Designing a minibinder against a Salinimicrobium universal stress protein

The target is a universal stress protein from Salinimicrobium, or possibly one domain of it. Its binding site combines a largely hydrophobic strand near the end of the chain with neighbouring helices and loops.

Target sequence: MKKILVAINIEKNADRLIAKAEEIAQAFGSKIWILHVSEPDPDDYLGLEAGPQYAQDKRVENRKKEGELVKRMAENLRQKNIEAEAVQLKGSTVKMIKKEVQNINADLLIAGHHKKNFFYDMFVGSIKQELIDDLDVPVLLVPVKHRS

Starting binder, 71 residues: MTDEELIEYVYEQYPDIVRILKILGYNELKVEEDGTLRAYKPDDEDPSGKMLAVIDKNGKLKLYIPILPEN

This is the structural model for those sequences.
């Protein structure tokens, strides 16, 4: 258990997922990668920048702010003597998680899920099942609450 | 395979997972009637909210751990 990938939602589940990763990393001496996946730009589908320049600038600014938050989360772990890196990718969440698991050769994936029903909330359709089956990596699903 | 043999197999083949379950407080293992292995906390008798580590009939480990906060 040397390499832990934590796929976070910055606004909802990051603290809880990172806390579980920290507990495991302290026991195993693991390195943590904190992954944030941002939504693809509309222009990625059209091959052109979409919308007014103001809207494009705001999306770039938001992604920069998100990247800075993820870097701070990794630095907080390093201050606790846990090796950590921040990773920001743009694209489909499932595809980018699979890519990063393979890129770092992760031993464990930690991800969040929204609990409404025990078994069905653990699996959101075939996408979550595909992620587990294709990776051959244990997946720790941490239940998270909606923002109230 | 007996329940004890299945549990021993998990201890031998998946030692990191067993240690993770212990760290998270899921240290009681039970073999269910469908052949799945479930992990429980010592004080929790409700299996619907517990961590589930599953070894299927093909020997593949499936780890579905919904970690619930203590109330």
């Amino acid at each position: 258990m040397k390499k832990i990938l934590v796929a976070i939602n910055i606004e909802k589940n990051a603290d809880r997922l990172i806390a579980k990763a920290e507990e495991i990393a302290q026991a195993f001496g693991s390195k943590i990668w904190i992954l944030h996946v941002s939504e693809p730009d509309p222009d990625d589908y059209l091959g052109l920048e979409a919308g007014p320049q103001y809207a494009q600038d705001k999306r770039v600014e938001n992604r920069k702010k998100e990247g800075e938050l993820v870097k701070r989360m990794a630095e907080n772990l390093r201050q606790k003597n846990i090796e950590a890196e921040a990773v920001q990718l743009k694209g489909s969440t499932v595809k980018m998680i699979k890519k990063e698991v393979q890129n770092i050769n992760a031993d464990l994936l930690i991800a969040g899920h929204h609990k409404k029903n025990f078994f069905y909330d653990m699996f959101v359709g075939s996408i979550k099942q595909e992620l587990i089956d294709d990776l051959d990596v244990p997946v720790l699903l941490v239940p998270v609450k909606h923002r109230s | 395979m007996t329940d004890e043999e299945l549990i021993e197999y998990v201890y031998e083949q998946y030692p990191d997972i067993v240690r993770i379950l212990k760290i998270l407080g899921y240290n009681e293992l039970k073999v269910e009637e469908d052949g799945t292995l479930r992990a429980y906390k010592p004080d929790d008798e409700d299996p619907s909210g517990k961590m589930l580590a599953v070894i299927d009939k093909n020997g593949k480990l499936k780890l579905y751990i919904p970690i619930l906060p203590e109330n």

All structures and binding effects described here are computed predictions, not experimental findings.

Initially, the binder's second helix lays Asp16, Ile17, Arg19, Ile20 and Ile23 across target Met1, Ile24, Ala27, Phe28 and Pro138. On its fourth strand, Lys60 forms a salt bridge with target Asp136, and just beyond that strand, Ile65 pairs its backbone with target Leu141. Each step mutates the best binder so far, called the parent sequence.

Following D56T/I67E, the target is predicted to be bound about as well as by the parent sequence, which is retained. Binder Thr56, on the third strand, grazes target Ile132. In the binder's tail, Ile67 rested on target Leu140, whereas Glu67 only brushes target Pro143. The binder also shifts position, perhaps offsetting the lost packing.

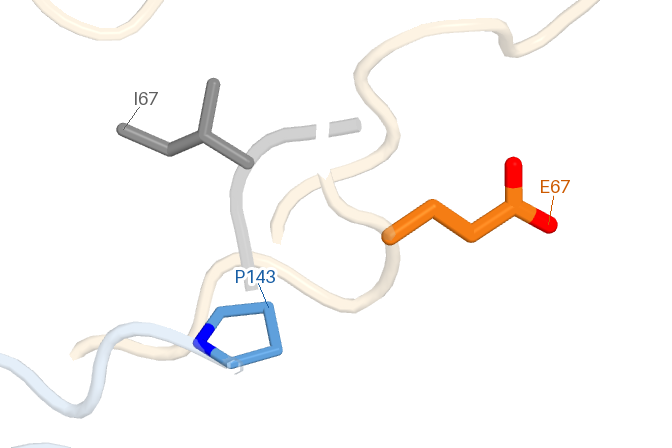
I67E near target Pro143, with the old binder overlaid on the new pose, the old side chain gray, the new one orange and the target blue. Dashes in these pictures mark polar contacts in a single prediction; a bond that most other predictions lack is treated as absent in the text.

The D16F/Y64D/L68V variant has lower predicted affinity than the parent sequence and is discarded. It cannot be placed reliably on the target, so its contacts are unknown. Phenylalanine cannot reproduce the hydrogen bond from binder Asp16 to the target's Met1 backbone, and Asp64 puts charge where a ring lay against target Phe123. Either could contribute.

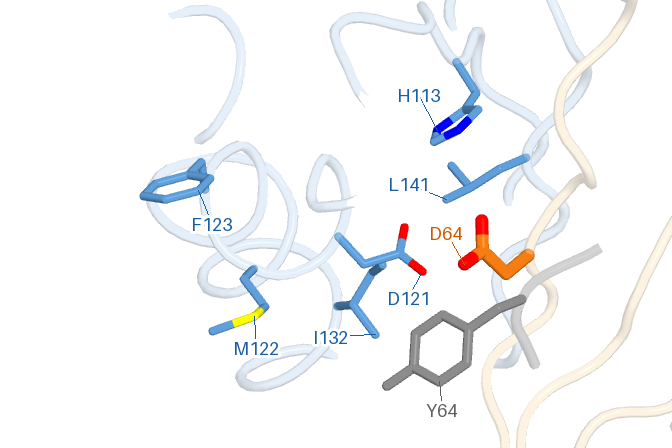
Y64D amid target His113, Met122, Phe123, Ile132 and Leu141.

With D56T/I65L/I67E, the binder's modelled hold tightens, and this becomes the parent sequence. The other two mutations were neutral together, which points to I65L. Binder Leu65 keeps the contacts with target Leu140 and Leu141, reaches target Lys20 and Val142, and hydrogen-bonds through its backbone to target His113. Binder Leu61 also gains backbone pairing with target Val139. Leucine branches farther from the backbone than isoleucine, which may let the strands settle together.

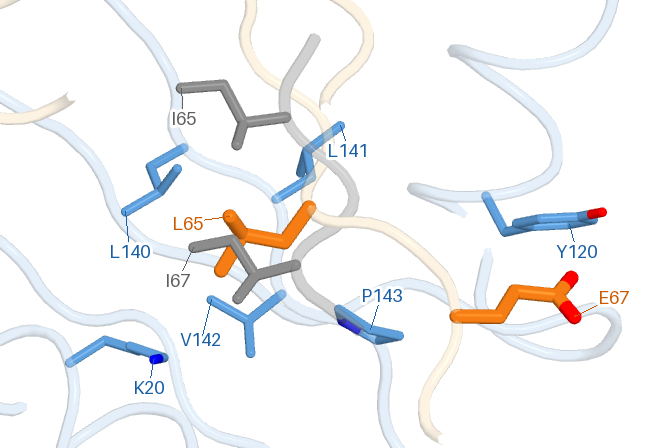
I65L and I67E beside target Lys20, Leu140, Leu141, Val142 and Pro143.

Within the binder, the R19E/L61P/L63A/E67V change decreases predicted affinity and is dropped. No dependable binding arrangement emerges. In the parent sequence, Leu61 and Leu63 pair with the target strand at Val139 and Leu141. Proline lacks an amide hydrogen and distorts strands, while Ala63 offers little to cover target Leu140, though neither is tested alone.

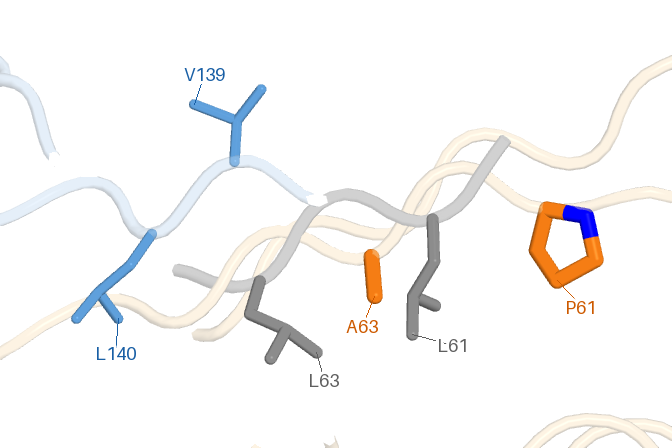
L63A and L61P opposite target Val139 and Leu140.

Following I17M/K62A, the target is expected to be bound better, and both mutations are kept. On the binder's second helix, flexible Met17 reaches target Leu108 as well as Pro138, plausibly filling hydrophobic space. Binder Ala62 gives up lysine's hydrogen bond to the target's Val137 backbone, while binder Asn58 gains bonds to the backbone of target Asp134 and Leu135. The credit cannot be divided between the mutations.

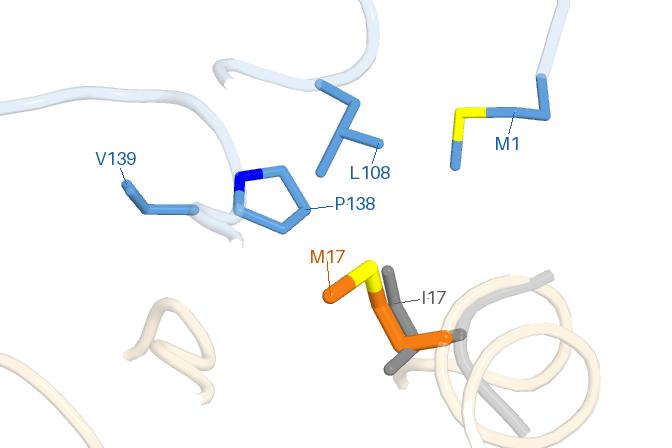
I17M among target Met1, Leu108, Pro138 and Val139.

The L63V variant has decreased computed affinity, so binder Leu63 stays. Valine preserves the strand pairing and still meets target Leu140, but binder Met17 loses target Leu108, and binder Leu24 loses target Leu140. Polar contacts gained elsewhere apparently do not compensate. Leucine's extra length may help seat the helix and strand together.

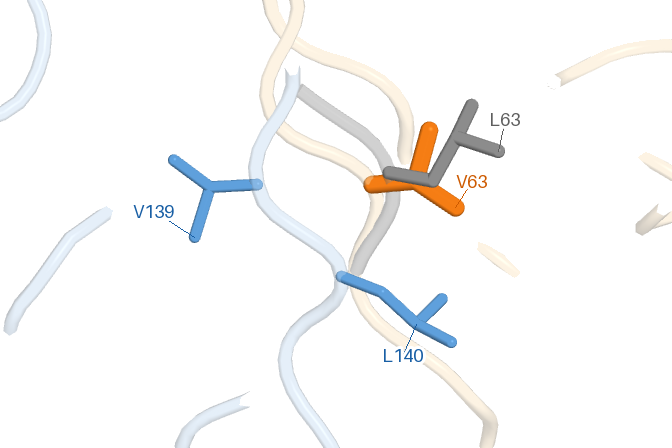
L63V beside target Val139 and Leu140.

With L61I/P66V/E67N, the predicted hold loosens greatly, and the parent sequence stands. Binder Ile61 loses the backbone pairing with target Val139, and Asn67 only skims target Lys115 and Pro143, against which Glu67 had settled. Binder Val66 finds target Tyr120, but the whole binder moves. Disturbed strand pairing is a plausible cause.

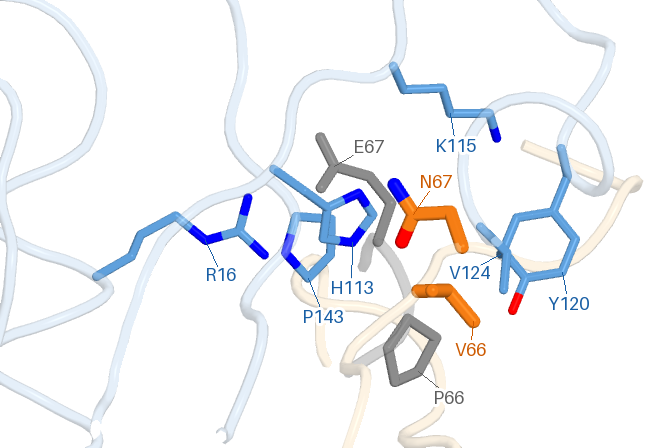
E67N and P66V near target His113, Lys115, Tyr120 and Pro143.

Within the binder, T36I increases predicted affinity and is carried forward. On the second strand, Thr36 had no lasting contact, and Ile36 only grazes target Met122. Meanwhile, binder Thr56, Asn58 and Lys60 gather around target Asp133, with Thr56 forming a hydrogen bond, as Asn58 releases the target backbone. The benefit may therefore be largely indirect.

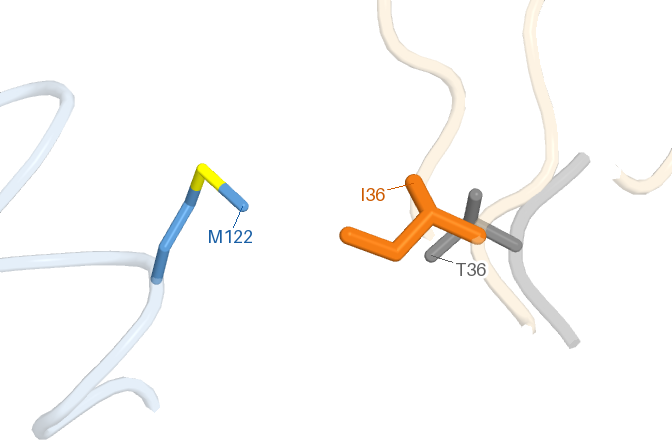
T36I near target Met122.

Following D16Y/K60I/P66Y/E70D, the target is predicted to be bound far more weakly, and the set is rejected. Binder Ile60 cannot form the salt bridge with target Asp136, Tyr16 loses the hydrogen bond to target Met1, and binder Thr56 and Asn58 leave target Asp133. New packing, including binder Tyr66 on target Lys115, seems a poor exchange for these polar interactions.

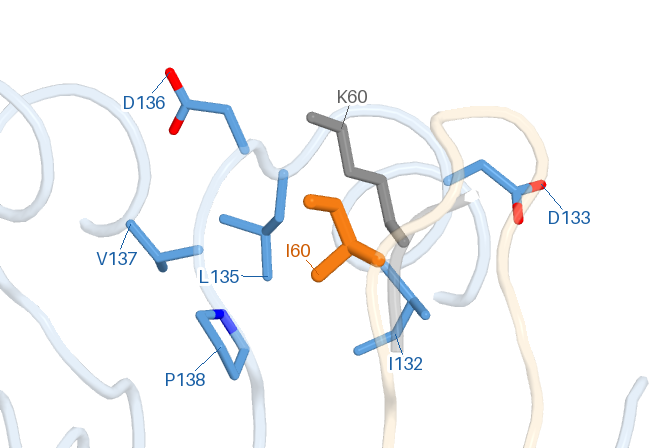
K60I beside target Ile132, Asp133, Asp136, Val137 and Pro138.

The D3P/M51I/V54I/Y64V variant shows increased modelled affinity and becomes the parent sequence. Binder Val64 meets target His113 and Leu141 just as tyrosine did, Ile54 lightly touches target Phe123 as well as Gln129, and binder Leu24 gains target Lys20. Binder Pro3 and Ile51 make no persistent contact. These small differences explain little, although valine and isoleucine generally suit strands.

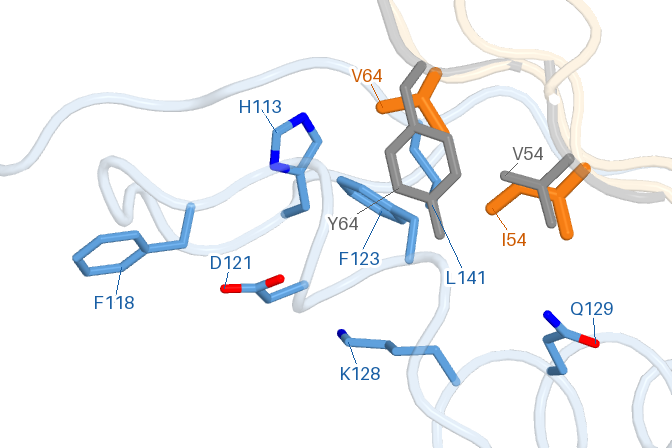
Y64V and V54I near target His113, Phe123, Gln129 and Leu141.

With K22E/N58K, the predicted hold is essentially unchanged, and neither mutation is adopted. Binder position 22 stays off the interface. In the loop, binder Lys58 still leans on target Asp133 but lacks asparagine's hydrogen bond. That bond may be dispensable, or attraction between opposite charges may replace it.

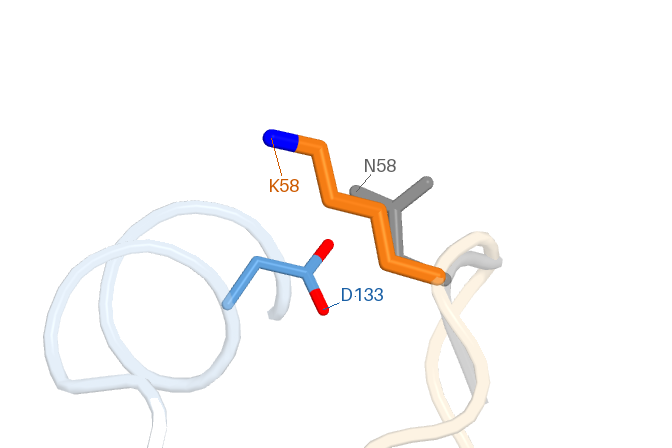
N58K beside target Asp133.

Within the binder, Y14K/I23M/L61F/L65I sharply decreases computed affinity and is set aside. Backbone pairing survives, but several side-chain contacts disappear: binder Lys14 leaves target Pro138, Met17 leaves target Leu108, Val64 leaves target His113, and Leu68 leaves target Arg16. Restoring Ile65 reverses an earlier favorable mutation, though the other changes may share the blame.

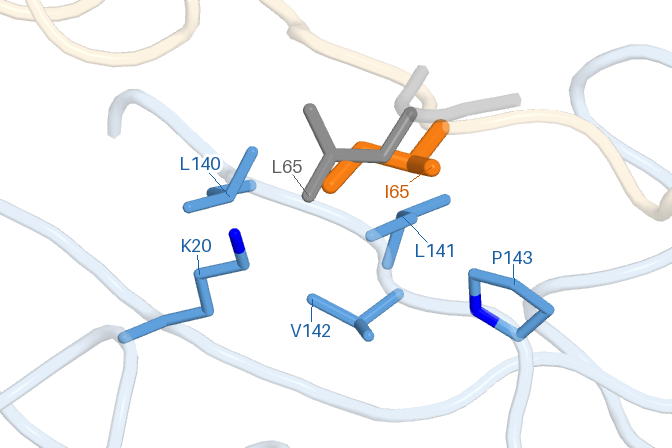
L65I among target Lys20, Leu140, Leu141, Val142 and Pro143.

Following L52I, the target is expected to be bound about equally well, so the parent sequence remains. Neither side chain makes sustained contact from this position on the binder's third strand, consistent with a conservative swap having little effect.

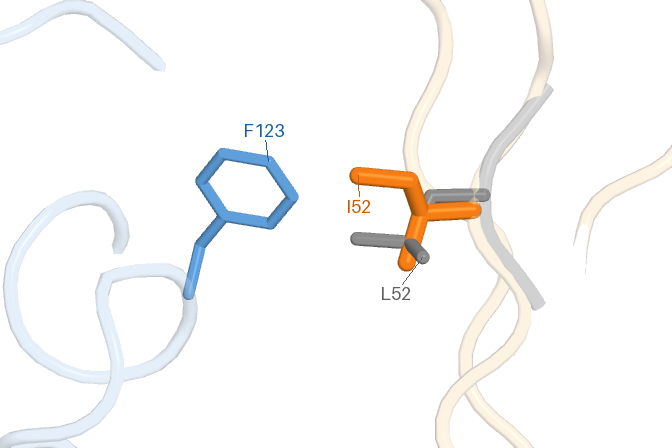
L52I with target Phe123.

The I20M/L61Y/L65W/E67D variant has reduced predicted affinity and is not kept. Binder Trp65 maintains the backbone pairing but loses target Val142, and the shorter Asp67 loses target Lys115. Binder Tyr61 picks up target Pro138 as Tyr14 lets go of it, and binder Asp16 parts from target Met1. The larger rings may be displacing their neighbours.

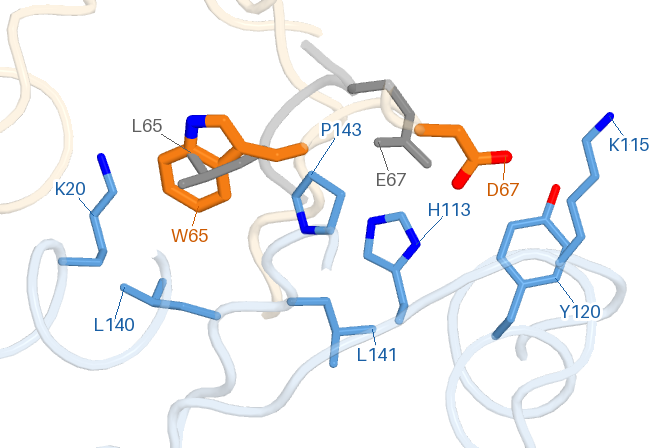
L65W and E67D near target Lys20, His113, Lys115, Leu140 and Pro143.

With I55L, the modelled hold stays about the same, and the parent sequence is retained. This third-strand position has no stable contact before or after. Neighbouring binder Ile54 gains packing against target Ile132, without evident benefit.

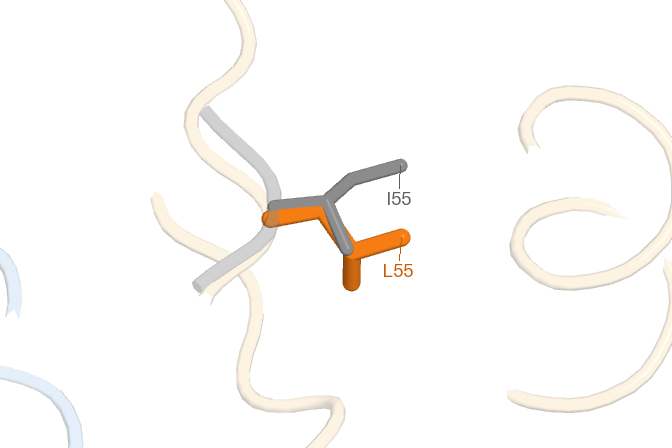
I55L, with no target residue near enough to be drawn.

Within the binder, I20V/N58D/A62S/E70V greatly decreases predicted affinity and is discarded. Binder Val20 still meets target Ile24 and Phe28, and Ser62 rests on target Ile132 and Val139. However, binder Asp58 disengages from target Asp133, which also loses its hydrogen bond with binder Thr56 and its packing with binder Lys60. Repulsion between the aspartates is a reasonable inference, since lysine was tolerated at 58, but N58D is not isolated here.

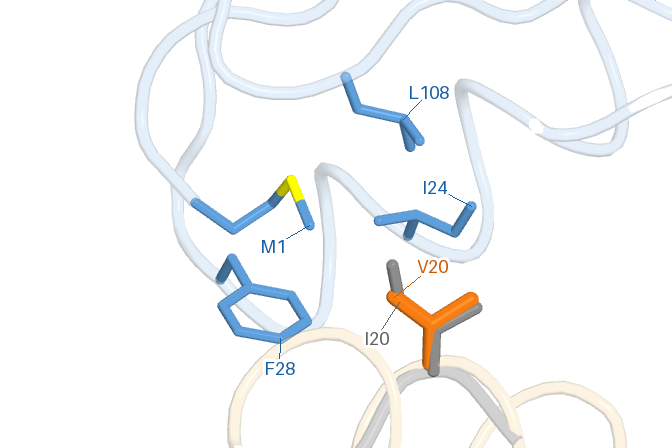
I20V among target Met1, Ile24, Phe28 and Leu108.

The Y14F variant roughly matches the parent sequence in computed affinity, and Tyr14 stays. Both rings lie against target Pro138 from this binder loop, suggesting that the hydroxyl adds little.

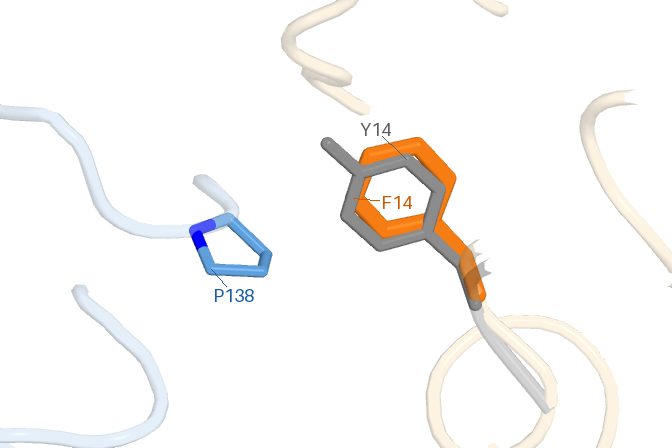
Y14F beside target Pro138.

With L65F, the predicted hold loosens, so leucine is kept. Binder Phe65 retains the contacts with target Lys20, Leu140, Leu141 and Val142, and even adds a backbone hydrogen bond to target His113. The contacts do not explain the loss, though a rigid ring may fit less comfortably.

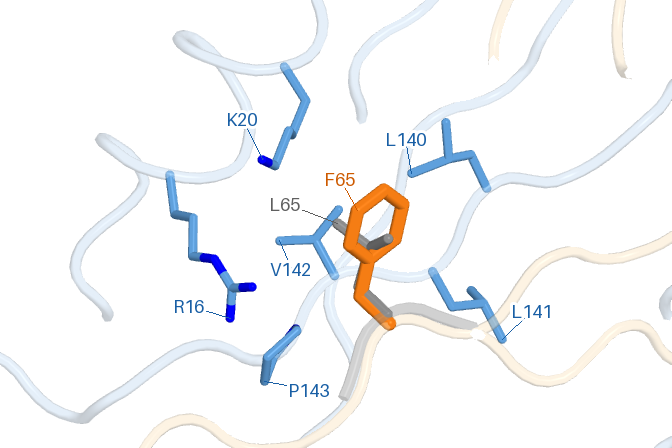
L65F among target Arg16, Lys20, Leu140, Leu141 and Val142.

Within the binder, E67A/L68I does not appreciably alter predicted affinity and is not adopted. Binder Ala67 gives up target Lys115, and Ile68 gives up target Arg16, so these tail contacts appear to contribute little.

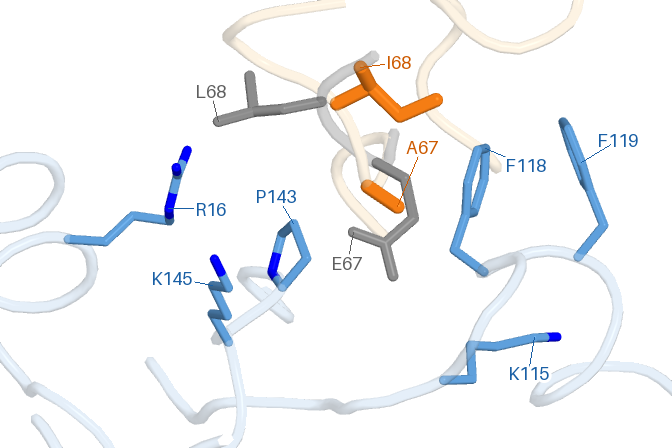
L68I and E67A near target Arg16, Lys115, Pro143 and Lys145.

The best design overall carries D3P/I17M/T36I/M51I/V54I/D56T/K62A/Y64V/I65L/I67E. It is predicted to bind far better than the starting binder, and its interface is modelled with confidence.

Final sequence: MTPEELIEYVYEQYPDMVRILKILGYNELKVEEDGILRAYKPDDEDPSGKILAIITKNGKLALVLPELPEN

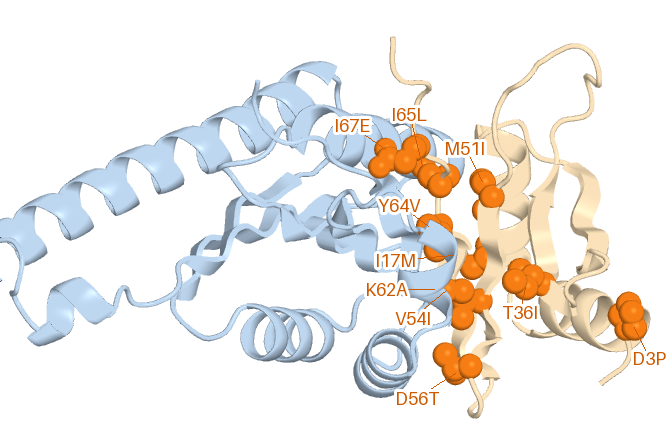
The final complex, with the target pale blue, the binder pale orange and side chains that differ from the start as orange spheres.

The predictions favor a binder that extends the target's sheet, pairing the backbone of binder positions 61, 63 and 65 with target Val139 and Leu141. Leucine is preferred at 63 and 65, where it covers target Leu140 and, from 65, Lys20 and Val142. Compact Ala62 and Val64 suffice between them. Alongside, the favored binder offers a ring at 14 and hydrophobic Met17, Ile20 and Ile23 to the patch around target Ile24, Phe28, Leu108 and Pro138. Isoleucine is also preferred to threonine at binder position 36, despite scant direct contact.

At the polar edges, the best-scoring arrangement keeps binder Asp16 bonded to the target's Met1 backbone, and binder Thr56, Asn58 and Lys60 facing target Asp133 and Asp136. The clearest things to avoid are a shorter side chain at binder position 63 and an aromatic ring or isoleucine at 65. Less certainly, because these mutations came in groups, the predictions also disfavor replacing binder Leu61, putting aspartate at 58 or 64, and trading Asp16 or Lys60 for hydrophobic residues.